Designing a nanobody against an LprI domain protein

How does a binder grip a surface where charged arginines sit among aromatic rings, aliphatic side chains and a few acids? That is the problem posed by this largely helical site on the lysozyme inhibitor LprI N-terminal domain-containing protein from Methylobacteriaceae. All structures and binding effects described here are computed predictions, not measurements.

Target sequence: MQTNRLAETEAVLARTDQAWRSEMTRLYGPDGVLRFGYSQEGRGADGTPVRRAYEARRHAVALWRHERRVEA

Starting nanobody: QLQLVESGGGLVQPGGSLRLSCEASGFTVSDSFMYWYRQAPGKQRELVAFILTASLISYADSVKGRFTISRDNAKNTVYLQMNSLRPEDTAIYYCAKESLGGDDDRIYWGKGTPVTVSS

Predicted starting complex, target first:
Amino acid sequence: MQTNRLAETEAVLARTDQAWRSEMTRLYGPDGVLRFGYSQEGRGADGTPVRRAYEARRHAVALWRHERRVEA
Amino acid sequence: QLQLVESGGGLVQPGGSLRLSCEASGFTVSDSFMYWYRQAPGKQRELVAFILTASLISYADSVKGRFTISRDNAKNTVYLQMNSLRPEDTAIYYCAKESLGGDDDRIYWGKGTPVTVSS
């Protein structure tokens, strides 16, 4: 069985993106990502679930971009 | 210089179809979350759809089954195919790009393309 490394990073990215959007929606309502996702609230305060989700998502993006360049 | 140019909007009858285009320059669309938002008169801007990969696509409940987001990487362009249009789809449609993993977590907006669904 052969697992594509790019596909693995895409799966992690999908999970971390959903987690972050879910946290923003839970805290700020259905429009939380639109209103606050791209400001300090979307990054979260140190030690908060939003911060952990933001950092996980940011890391997943970096890995996904890396694998895309390696496969290009 | 980063640019997003929407086109393809116009007047269409209920039940009709339109295809919106968002041509990007200054960045690669396949490296970013790309969004379609819309804003009807007197209402808050709302998410319509986004795409990052072929398997990471999302739609607002109000457009699922009727709208399809896609992209053409060779043309650096994102599309929104809108079918079965309703009067409540009348809005200015905006293309947007999220700056993933950069120094800023910013979103960049296009100028918008108006869509009117009316008899």
């Amino acid at each position: 069985m052969q697992t594509n490394r790019l596909a693995e990073t895409e799966a992690v990215l999908a999970r971390t993106d959903q987690a972050w959007r879910s946290e923003m929606t839970r805290l700020y309502g259905p429009d939380g990502v639109l209103r606050f996702g791209y400001s300090q609230e979307g990054r979260g305060a140190d030690g908060t679930p939003v911060r952990r989700a933001y950092e996980a998502r940011r890391h997943a993006v970096a890995l996904w971009r890396h694998e895309r360049r390696v496969e290009a | 210089q980063l640019q997003l140019v929407e086109s393809g909007g116009g007047l269409v009858q209920p039940g009709g179809s339109l295809r919106l285009s968002c041509e990007a320059s200054g960045f690669t669309v396949s490296d970013s979350f790309m969004y379609w938002y819309r804003q009807a008169p007197g209402k808050q801007r709302e998410l319509v759809a986004f795409i990052l990969t072929a398997s990471l696509i999302s739609y607002a409940d109000s457009v699922k089954g009727r709208f399809t987001i896609s992209r053409d990487n060779a043309k650096n362009t994102v599309y929104l195919q809108m079918n079965s249009l309703r009067p409540e789809d009348t809005a200015i449609y905006y293309c947007a790009k999220e700056s993933l993993g950069g120094d800023d977590d910013r979103i960049y907006w296009g100028k918008g393309t108006p869509v009117t669904v009316s008899s």

Residues are numbered sequentially along each chain, not by an antibody scheme. Each candidate mutates the working design, the best nanobody so far.

1. Tyr35Arg changes a CDR1 tyrosine that lies against target Arg21 and hydrogen-bonds to it and to Tyr38. For predicted binding, is this an upgrade or a downgrade? Result: a large downgrade. Arg35 loses those contacts and sits near target Arg21 and Arg57, where like charges probably repel.

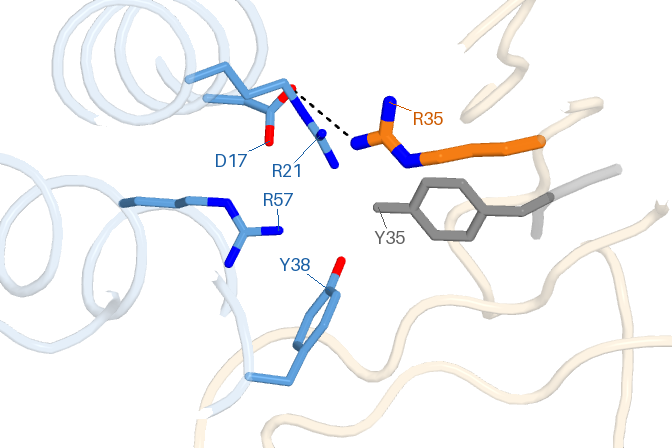
Tyr35Arg beside target Arg21, Tyr38 and Arg57, with the old side chain gray, the new one orange and target residues blue. Here and below, any dashes link polar atoms that lie close in one sampled model; the text counts only contacts that most of the models share.

2. Glu98Phe replaces a CDR3 acid that rests against target Tyr38 and forms a salt bridge with Arg57. Might this candidate be expected to bind more poorly? Result: yes, far more poorly. No reliable binding arrangement emerges, so its contacts are unknown, but losing the charge pair is a plausible cause.

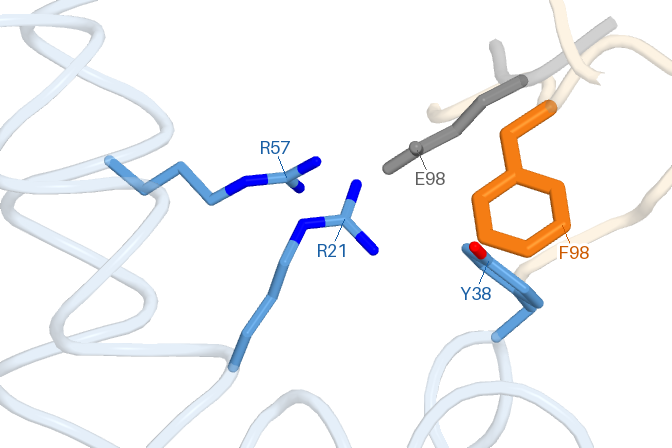
Glu98Phe laid onto the earlier design's pose, near target Arg21, Tyr38 and Arg57.

3. Leu100Ile reshapes a CDR3 residue that touches target Val61 and hydrogen-bonds through its backbone to Arg65. Does the target get a stronger predicted partner? Result: yes, a stronger one, and Ile100 joins the working design. It keeps both contacts and also meets target Arg57 and Arg58, while binder Ser55 gains a hydrogen bond to target Glu10. Branching nearer the backbone may fit this helix more snugly.

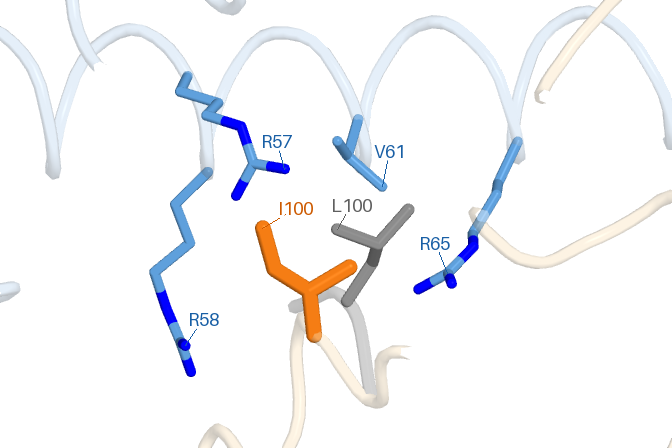
Leu100Ile with target Arg57, Arg58, Val61 and Arg65.

4. Gly102Asp adds an acid in CDR3, where the glycine backbone hydrogen-bonds to target Arg58. Would this be a step backward in modelled binding? Result: no, more like standing still, and Gly102 stays. Asp102 forms a salt bridge with target Arg65, but the Arg58 bond goes, as do binder Glu98's hydrogen bond to target Tyr38 and binder Ile100's contact with target Val61. Gain and losses seem to cancel.

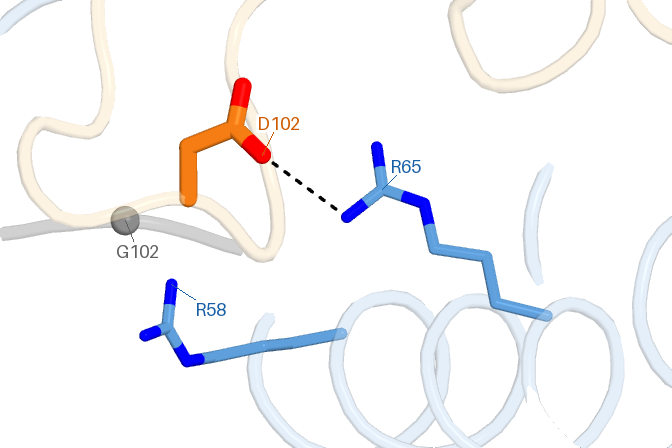
Gly102Asp with target Arg58 and Arg65.

5. Asp31Arg reverses the charge of a CDR1 residue that pairs with target Arg68 and bonds through its backbone to Arg65. Does it sacrifice predicted binding strength? Result: yes, strength is sacrificed. The backbone bond survives, but a positive side chain now lies near both arginines, probably turning attraction into repulsion.

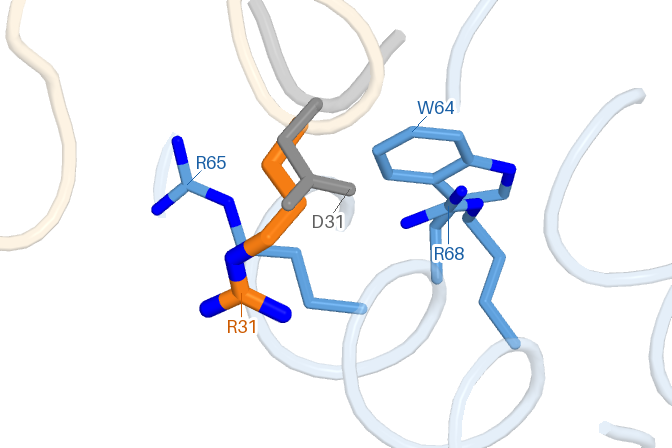
Asp31Arg with target Trp64, Arg65 and Arg68.

6. Leu52Ile/Gly101Ile alters a CDR2 leucine nestled against target Leu13 and Trp64, and a CDR3 glycine that grazes target Arg58 and Arg65. Is this candidate predicted to bind worse than the working design? Result: yes, far worse. Ile52 keeps only Trp64, and Ile101 merely brushes Arg65. Binder Phe33 shifts from target Asp17 to Leu13 and Val61, and binder Ile100 leaves target Arg57. Disturbed packing may be responsible, but neither mutation can be blamed alone.

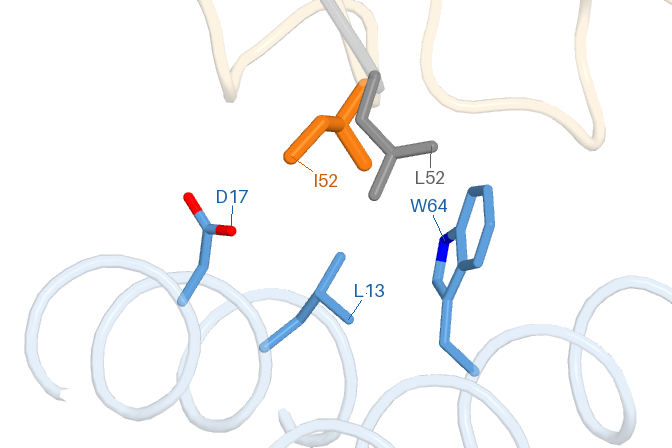
Leu52Ile with target Leu13, Asp17 and Trp64.

7. Asp105Asn neutralizes a CDR3 residue with a hydrogen bond to target Tyr54 and a salt bridge to Arg58. Is that a computed upgrade or downgrade? Result: neither; a sideways move, not carried forward. Asn105 leans on Tyr54 and hydrogen-bonds to the backbone of target Gly37, while binder Glu98 loses its hydrogen bond to target Tyr38. Other contacts can apparently stand in for this charge.

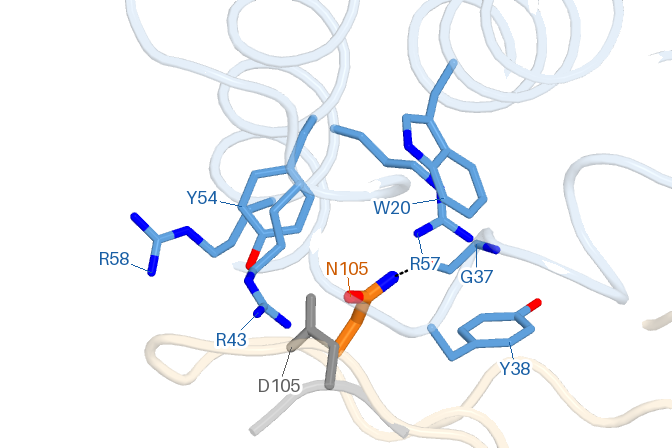
Asp105Asn with target Gly37, Tyr38, Tyr54 and Arg58.

8. Tyr35Phe removes the hydroxyl from the tyrosine that hydrogen-bonds to target Arg21 and Tyr38. Might poorer binding be expected? Result: yes, much poorer. The ring still lies against Arg21, but the hydrogen bonds vanish, suggesting that the hydroxyl supplies much of this residue's value.

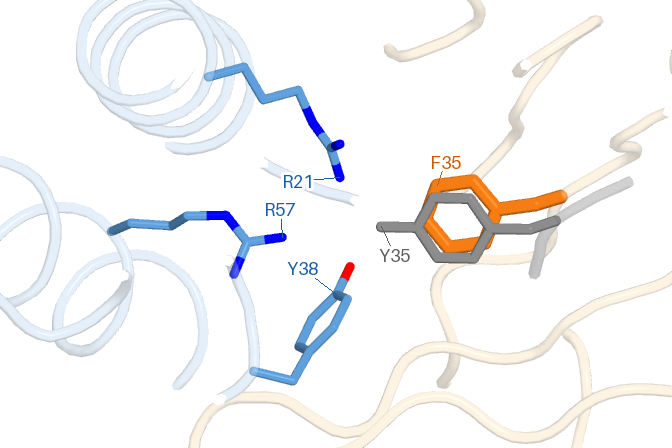
Tyr35Phe with target Arg21, Tyr38 and Arg57.

9. Thr53Lys puts a long, positive side chain in CDR2, where threonine touches target Glu10 and Trp64. Does this give the target a stronger modelled partner? Result: no, a weaker one. Lys53 keeps both contacts and adds a salt bridge to Glu10, which loses its hydrogen bond with binder Ser55. The contacts alone do not explain the drop; perhaps positive charge is costly on this arginine-rich face.

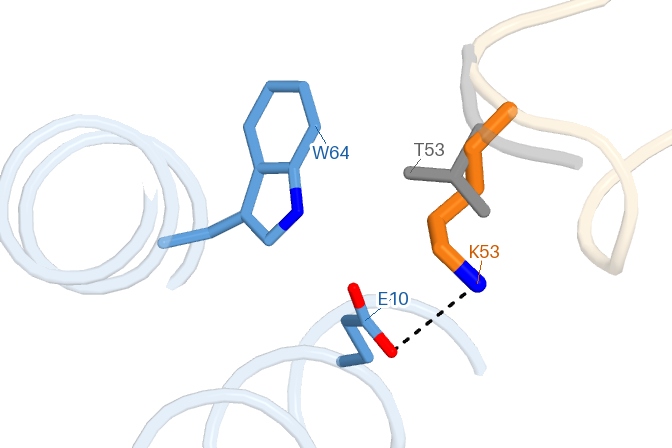
Thr53Lys with target Glu10 and Trp64.

10. Thr53His places a ring at that same contact with target Glu10 and Trp64. Would it be a predicted step backward? Result: no, binding stands about still, and Thr53 remains. Histidine keeps both contacts, and binder Ser55 again loses its bond, so that loss alone is unlikely to explain the lysine result.

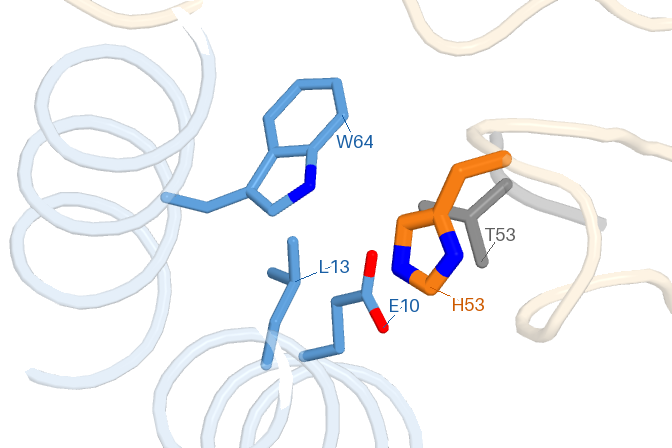
Thr53His with target Glu10, Leu13 and Trp64.

11. Glu98Leu puts a hydrocarbon in place of the acid that pairs with target Arg57 and both touches and hydrogen-bonds to Tyr38. Does it sacrifice computed binding strength? Result: yes, a great deal. As with phenylalanine, the binder cannot be placed reliably. Since both an aromatic and an aliphatic replacement fail, the carboxylate is probably what matters.

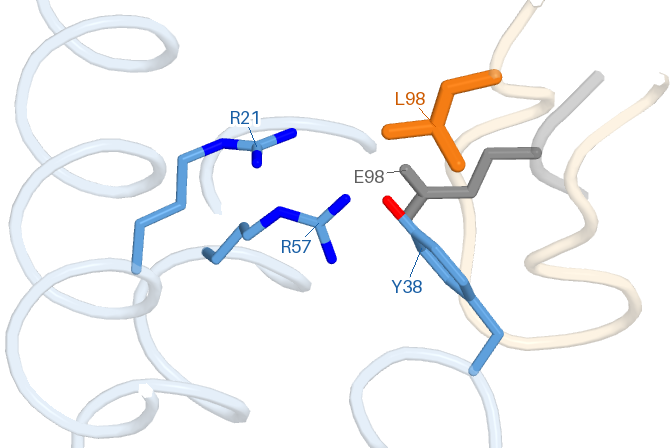
Glu98Leu with target Arg21, Tyr38 and Arg57.

12. Asp104Tyr swaps a CDR3 acid that has no lasting contact with the target for an aromatic residue. Should we expect worse binding than with the working design? Result: no, it should bind better, and Tyr104 is carried forward. It settles against target Arg43, plausibly putting an idle position to use. Binder Phe33 gains target Leu13, binder Asp105 trades its bond to target Tyr54 for packing against Tyr38 and Arg58, and binder Ile100 leaves target Arg57.

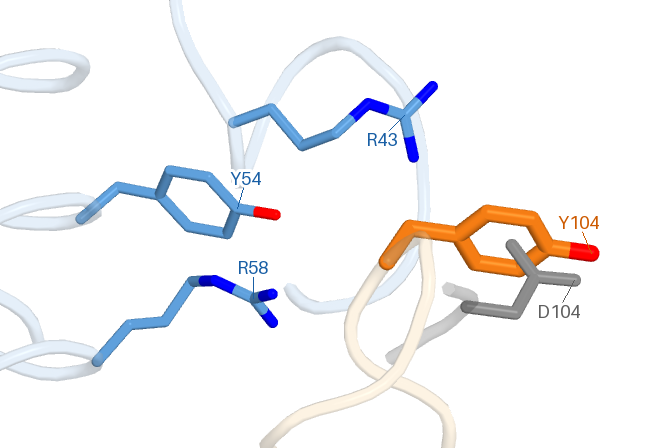
Asp104Tyr with target Arg43, Tyr54 and Arg58.

13. Gly101Asp puts an acid where glycine only skims target Arg58. Is the prediction an upgrade or a downgrade? Result: neither, and the working design is unchanged. Asp101 forms a salt bridge with target Arg65, but binder Ile100 loses its backbone bond to that arginine, possibly an even exchange.

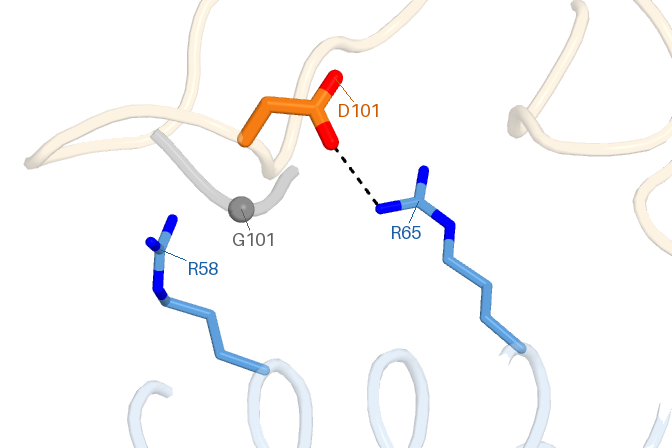
Gly101Asp with target Arg58 and Arg65.

14. Tyr35Trp enlarges the aromatic residue that currently touches and hydrogen-bonds to target Arg21. Might it be expected to bind more poorly? Result: yes, by a wide margin. Trp35 touches Arg21 without the hydrogen bond. Binder Phe33, Glu98 and Ile100 gain contacts, but binder Ser30, Asp31 and Phe50 lose theirs with target Arg68, Arg65 and Arg21, respectively. The missing hydroxyl is again a likely cause, perhaps compounded by bulk.

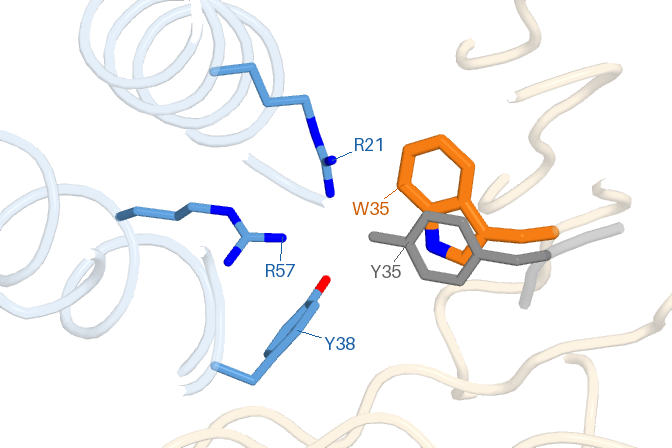
Tyr35Trp with target Arg21, Tyr38 and Arg57.

15. Gly101Asp/Asp105Pro changes both the glycine that skims target Arg58 and the aspartate that pairs with that arginine and lies against it and Tyr38. Does the target gain a stronger predicted partner? Result: yes, and both mutations enter the working design. Asp101 pairs with target Arg65 and bonds through its backbone to Arg58. Pro105 nestles among target Trp20, Tyr38, Gly42 and Tyr54, bonding backbone to backbone with Ser39. Among other shifts, the backbones of binder Ile100 and Gly102 gain bonds to target Arg58 and Tyr54, respectively. Gly101Asp alone changes little, so proline's fit probably matters, either by itself or together with the acid.

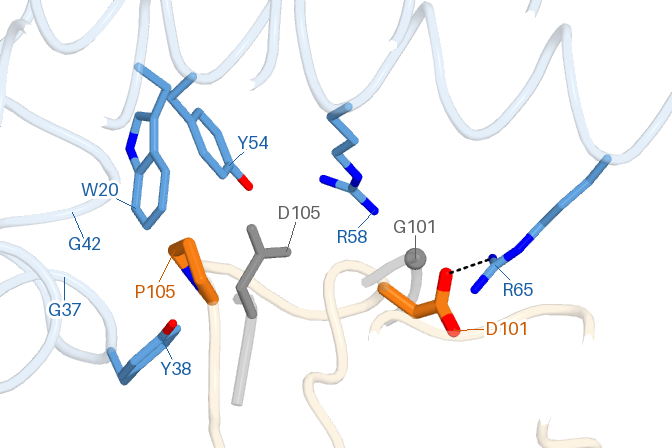
Gly101Asp/Asp105Pro with target Trp20, Tyr38, Gly42, Tyr54, Arg58 and Arg65.

16. Ser55Thr adds a methyl group to the CDR2 serine that hydrogen-bonds to target Glu10. Would modelled binding step backward? Result: no, it roughly holds its place, and Ser55 stays. Thr55 makes only glancing contact with Glu10, again suggesting that this hydrogen bond contributes little.

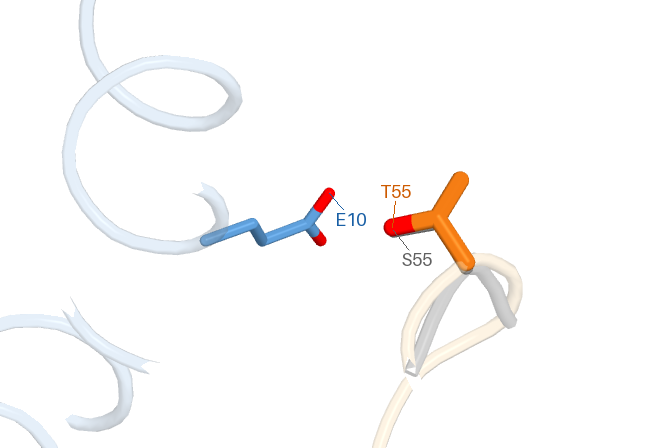
Ser55Thr with target Glu10.

The best design overall is candidate 15, which carries Leu100Ile/Gly101Asp/Asp104Tyr/Asp105Pro. It is predicted to bind far better than the starting nanobody, with a confidently modelled interface.

Final sequence: QLQLVESGGGLVQPGGSLRLSCEASGFTVSDSFMYWYRQAPGKQRELVAFILTASLISYADSVKGRFTISRDNAKNTVYLQMNSLRPEDTAIYYCAKESIDGDYPRIYWGKGTPVTVSS

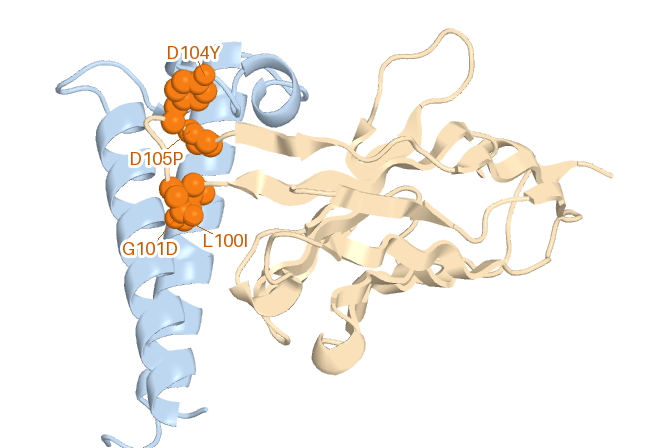
The final complex, with the target pale blue, the binder pale orange and side chains that differ from the start as orange spheres.

What does this target want from a binder? The predictions favor keeping its polar anchors: Tyr35 with its hydroxyl toward target Arg21 and Tyr38, and the acids Glu98 and Asp31 opposite target Arg57 and Arg68. In CDR3 they favor close packing: branched Ile100 against target Arg58 and Val61, aromatic Tyr104, which ends up along target Tyr38, Ser39 and Gln40, and compact Pro105 among the target's rings, accompanied by acidic Asp101 at target Arg65. Binder Leu52 seems worth keeping against target Leu13 and Trp64, though it is never changed alone.

The predictions disfavor positive side chains at binder positions 31, 35 and 53, hydrophobic replacements for Glu98, and other rings in place of Tyr35. They also caution against adding a salt bridge for its own sake, since on this surface a new charge pair can displace contacts the binder already has.